Interviewer: The target is a RelE/StbE family addiction module toxin from Gammaproteobacteria incertae sedis.

Target sequence: MAWKIKFSARLKKDFRRIGAQQLLKIKAYLEKVKALDNPRKLGKPLKSRFKGLWRYRVGDYRLVCEIQDQDLIVLVVRVASRKEVYNR

Starting nanobody, numbered sequentially rather than by an antibody scheme: QVQLVESGGGLVQAGGSLRLSCAASGRIDDDYLAGWFRQAPGKEREFVAVVRWGGGSTDYAHSVKGRFTISRDNAKNTVYLQMNSLKPEDTAVYYCAVGLLDVDSPHGLYWGQGTQVTVSS

Designer: All structures and changes in binding discussed here are computed predictions, and none is a measurement.

Interviewer: What does L100D+V103W, in the binder's CDR3 loop, do?

Designer: It scores level with the starting design, which remains our reference. Binder Leu100 makes a backbone hydrogen bond to target Lys27, whereas Asp100 forms a salt bridge with it. Trp103 keeps valine's contacts with target Phe7 and Phe15 and also reaches Leu23 and Ile26. These additions bring no net benefit, though one mutation could be masking the other.

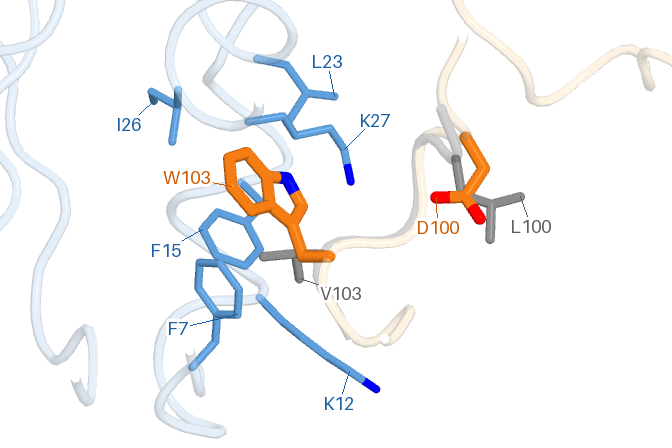
L100D+V103W near target Phe7, Phe15, Leu23, Ile26 and Lys27, with old side chains in gray, new ones in orange and target residues in blue. Each close-up shows one of several predicted models, with close polar atoms joined by dashes; the text follows the consensus of the predictions, so the two can differ.

Interviewer: What about V103I alone?

Designer: Predicted binding is stronger, and this mutant becomes the reference. Ile103 still lies against target Phe7 and Phe15 and adds Leu23 and Lys27, while binder Asp104 gains contact with Phe7. The extra carbon probably fills this largely hydrophobic patch better than valine does.

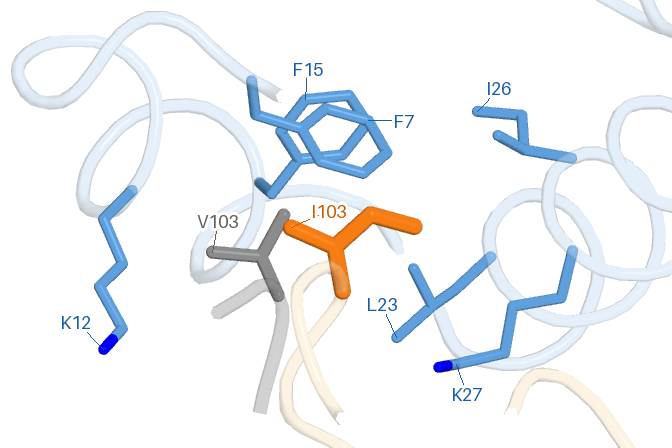
V103I with target Phe7, Phe15, Leu23 and Lys27.

Interviewer: How does D102G+I103V fare in the same loop?

Designer: It comes out behind in the prediction. In the reference, Asp102 has a salt bridge to target Lys12 and a backbone hydrogen bond to Lys27, while glycine merely grazes Lys27. Val103 trades target Leu23 and Lys27 for Leu11 and Lys12, and binder Asp104 leaves target Phe7. Either the lost polar bonds or the altered packing could be responsible.

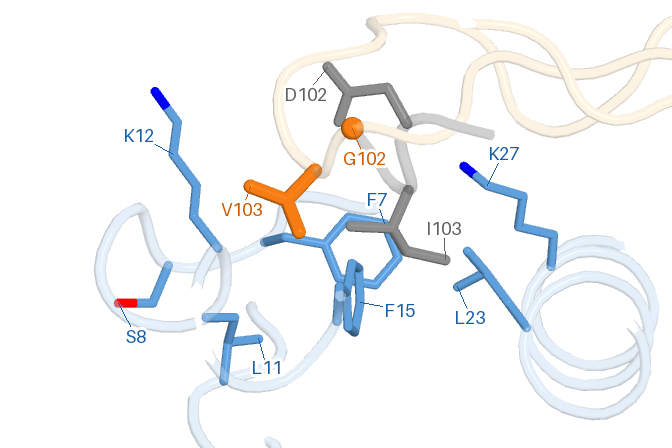
D102G+I103V with target Phe7, Leu11, Lys12, Phe15, Leu23 and Lys27.

Interviewer: And with a different partner, as L101T+I103V?

Designer: That pair is predicted to be tolerated, with no gain, so the reference stands. Binder residue 101 only skims target Leu23 and Lys27 as either leucine or threonine. Val103 retains target Phe7, Phe15 and Leu23 but loses Lys27, and binder Arg52 picks up target Ala20. Since valine alone scores below isoleucine, Thr101 may be compensating.

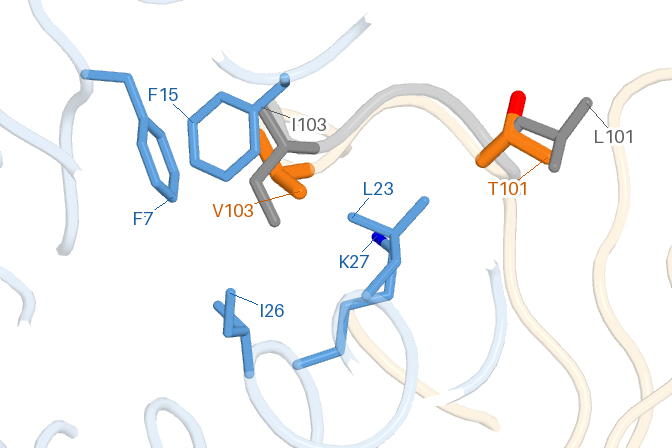
L101T+I103V beside target Phe7, Phe15, Leu23 and Lys27.

Interviewer: Further along CDR3, what happens with L109F?

Designer: It scores far below the reference. Binder Leu109 rests on a target helix, touching Leu24, Lys27, Ala28 and Glu31, with a backbone hydrogen bond to Glu31. The mutant cannot be placed reliably on the target, so there are no new contacts to explain the drop or to show whether the ring itself fits.

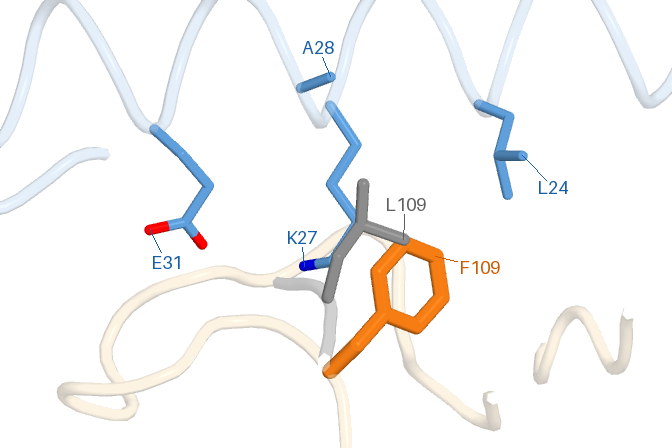
L109F with target Leu24, Lys27, Ala28 and Glu31.

Interviewer: What does L101V do?

Designer: It is predicted to be advantageous and joins V103I in the reference. Like the leucine before it, binder Val101 has only glancing contact with target Leu23 and Lys27, so the contacts do not explain the gain. A beta-branched residue might favor a useful loop shape, which would also fit the apparent compensation by threonine.

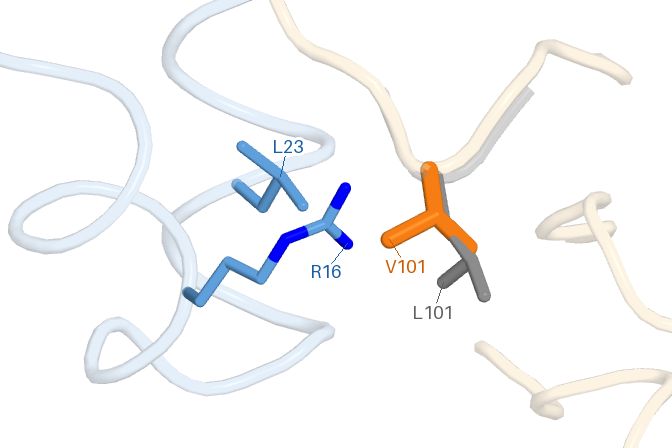
L101V near target Arg16 and Leu23.

Interviewer: Turning to CDR1, how does G35W compare?

Designer: Predicted binding is much weaker. Binder Gly35 sits just within reach of target Leu24, and with tryptophan there is no trustworthy model of the complex. Glycine has only a hydrogen for a side chain, so a plausible inference is that this site lacks room for a bulky replacement.

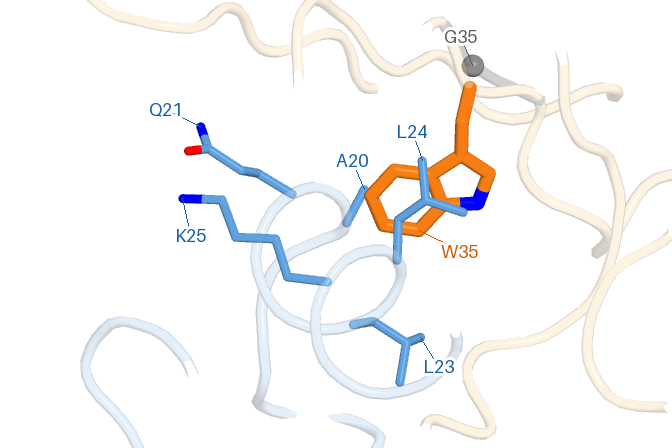
G35W laid onto the reference pose, with target Ala20, Gln21, Leu23, Leu24 and Lys25.

Interviewer: Back in CDR3, what is the result of I103T?

Designer: The mutation is predicted to be severely damaging. Thr103 still meets target Phe7 and Phe15 but gives up isoleucine's contacts with Leu23 and Lys27, and binder Asp104 loses Phe7. Threonine is shorter and brings a hydroxyl into a greasy patch, where shedding its water probably carries a cost.

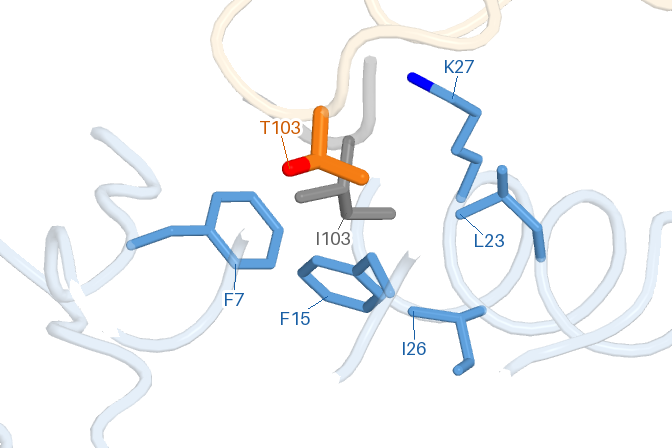
I103T among target Phe7, Phe15, Leu23, Ile26 and Lys27.

Interviewer: How about G35S+S105T, spanning CDR1 and CDR3?

Designer: This mutant comes out far behind in the prediction. Before and after, binder residue 35 only brushes target Leu24, as residue 105 does target Lys27. The losses lie elsewhere: binder Val50 parts from target Gln21, and binder Asp104 from target Phe7. Crowding at position 35 would agree with the tryptophan result, but S105T could contribute too.

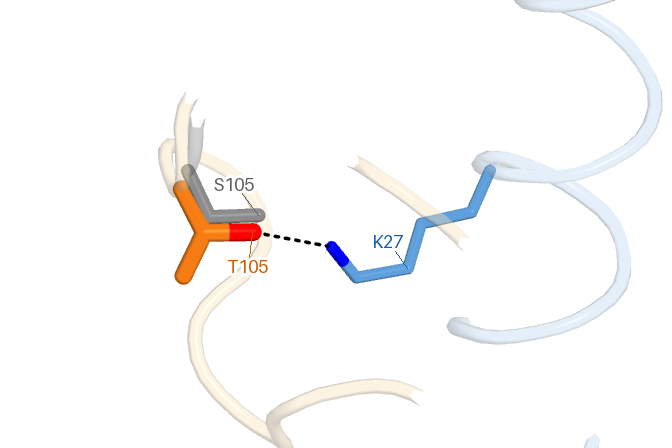
The S105T mutation beside target Lys27.

Interviewer: What comes of L100H+D102E in CDR3?

Designer: It scores above the reference, so both mutations are carried forward with L101V and V103I. Each position keeps its backbone hydrogen bond to target Lys27, while binder Ile103 loses its contact with that lysine. Backbone bonds can survive a change of side chain, but no new contact accounts for the improvement, and neither mutation can be credited separately.

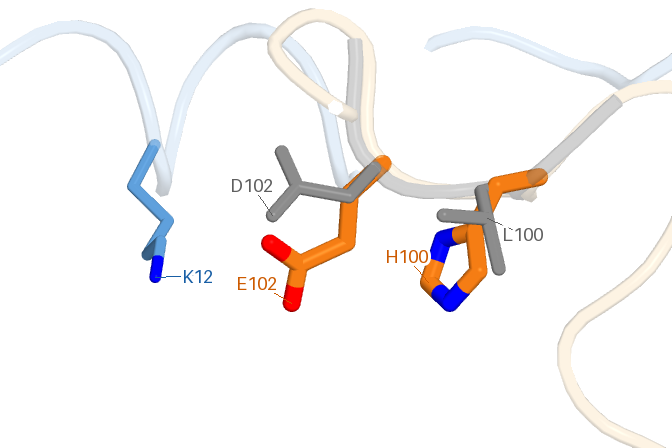
L100H+D102E with target Lys12.

Interviewer: In CDR2, what does V50W do?

Designer: It makes predicted binding far weaker. Trp50 touches the same target residues as valine, namely Ala20, Gln21 and Leu24. Around it, however, binder Leu33, Phe47 and Arg52 lose their respective contacts with target Leu23, Leu24 and Ala20. The large ring seems to act as a wedge, holding its neighbors off the helix.

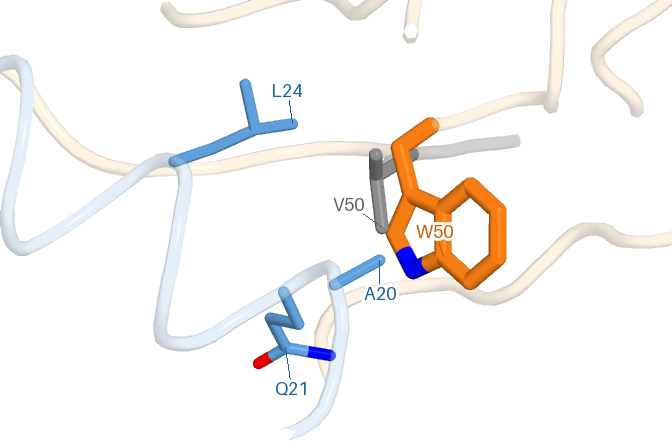
V50W facing target Ala20, Gln21 and Leu24.

Interviewer: Where does the CDR3 pair H107D+L109F land?

Designer: It comes out about even in the prediction and is not adopted. Binder residue 107 has no consistent target contact as histidine or aspartate. Phe109 covers target Leu24, Lys27, Ala28 and Glu31 as leucine does, but the hydrogen bonds to Glu31 from its backbone and from binder Trp111 disappear. Binder Phe47 also loses target Leu24, and binder Ile103 exchanges target Leu23 for Lys27.

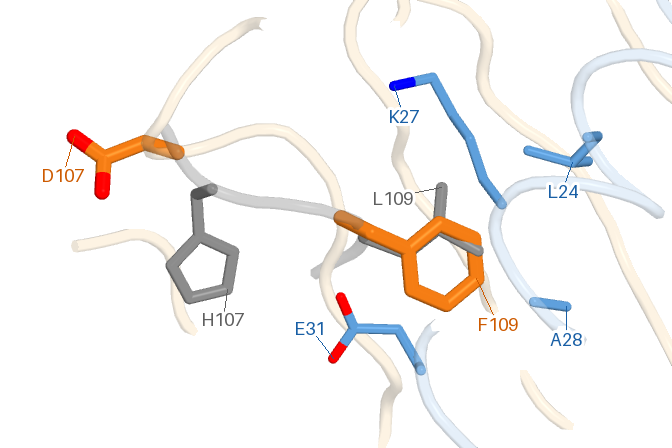
H107D+L109F with target Leu24, Lys27, Ala28 and Glu31.

Interviewer: And L109F by itself, on the current reference?

Designer: Here it is predicted to be tolerated, without displacing the reference. Phe109 again covers leucine's stretch of helix, both hydrogen bonds to target Glu31 are lost, and binder Ile103 makes the same exchange. H107D is therefore not needed for tolerance. The same mutation scores very poorly before L100H+D102E is present, which suggests that its effect depends on the rest of the loop, although that earlier structure is uncertain.

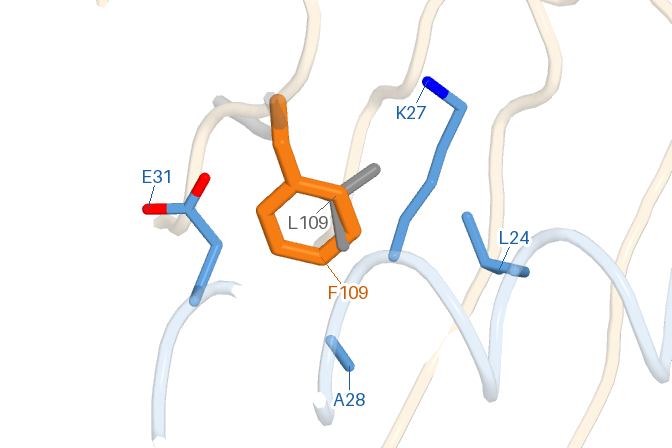
L109F alongside target Leu24, Lys27, Ala28 and Glu31.

Interviewer: What about L109T?

Designer: That scores well below the reference. Thr109 retains the backbone hydrogen bond to target Glu31 but loses leucine's packing against Leu24, Lys27, Ala28 and Glu31. Binder Phe47 loses target Leu24, and binder Trp111 its bond to Glu31. Phenylalanine keeps the packing without the backbone bond and holds level in this background, so hydrophobic coverage appears to matter more than that bond.

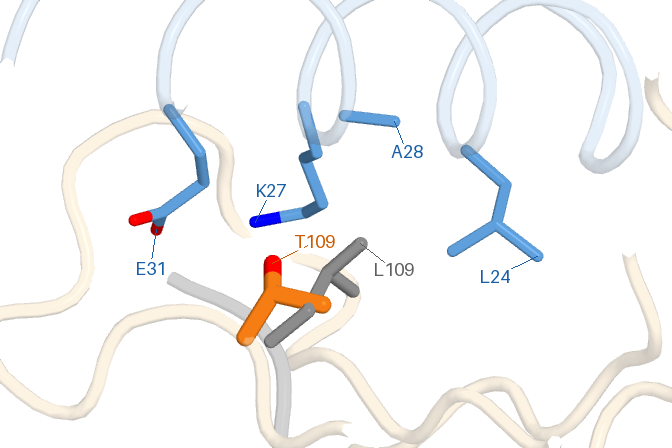
L109T next to target Leu24, Lys27, Ala28 and Glu31.

Interviewer: How does D59Y+L109D, in CDR2 and CDR3, turn out?

Designer: It is predicted to be highly damaging. Tyr59 still touches target Gln21 but lacks aspartate's hydrogen bond. Asp109 replaces leucine's packing and backbone bond with a salt bridge to target Lys27. The binder shifts: its Arg52 now contacts target Arg16 and bonds to the backbones of Phe15 and Ile18, while its Phe37 leaves target Leu24 and Ala28 and its Phe47 leaves target Gln21. The new polar contacts apparently cannot replace the lost ones, though the two mutations' effects are not separated.

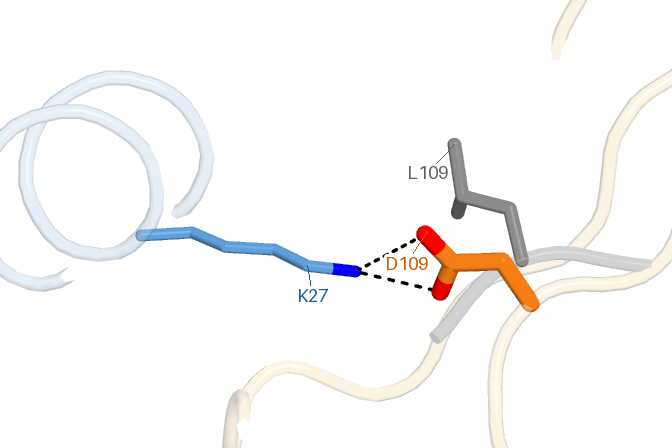
L109D near target Lys27, with the old binder laid onto the new pose.

Interviewer: What does G99A do, near the start of CDR3?

Designer: Predicted binding is essentially unchanged, and the reference stays. Binder Gly99 has no lasting contact with the target, whereas Ala99 meets target Lys27, as binder Ile103 now does too. Meanwhile, binder Leu109 loses its backbone hydrogen bond to target Glu31. The gains and the loss may cancel.

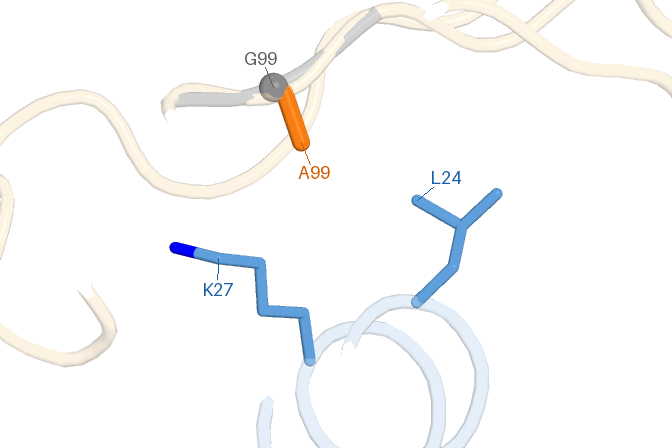
G99A with target Leu24 and Lys27.

Interviewer: Which design is best overall?

Designer: The one carrying L100H+L101V+D102E+V103I. It scores far above the start, and its interface is predicted with confidence.

Its sequence is: QVQLVESGGGLVQAGGSLRLSCAASGRIDDDYLAGWFRQAPGKEREFVAVVRWGGGSTDYAHSVKGRFTISRDNAKNTVYLQMNSLKPEDTAVYYCAVGHVEIDSPHGLYWGQGTQVTVSS

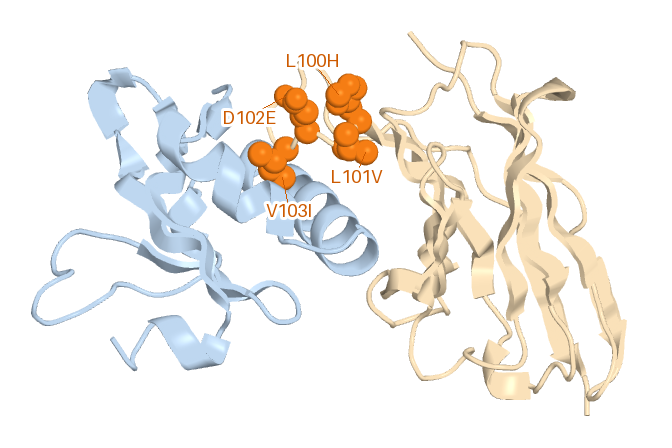
The whole final complex, with the target in pale blue, the binder in pale orange and the side chains of L100H+L101V+D102E+V103I as orange spheres.

Interviewer: What does this target want from a binder?

Designer: The predictions favor closely fitted hydrophobic side chains along the target helix from Ala20 to Lys32 and on the adjoining Phe7 and Phe15. Isoleucine at binder position 103 suits that aromatic patch better than valine, and leucine at 109 covers the helix, with phenylalanine tolerated only in the later background. Binder Leu33, Phe37, Phe47, Val50, Arg52 and Trp111 complete the packing along the helix.

Polar contacts surround this core. Binder Asp59 and the Tyr60 backbone bond to target Gln21, binder Glu44 pairs with target Lys32, and binder Trp111 and the Leu109 backbone bond to target Glu31. In CDR3, the predictions favor Val101 and the pair His100 and Glu102, whose backbones hold target Lys27, though the contacts leave these side-chain preferences unexplained.

They also favor keeping glycine at binder position 35 and avoiding tryptophan at 50 or small polar residues at 103 and 109. A bigger ring or a new salt bridge does not ensure stronger predicted binding, especially when the surrounding packing is lost.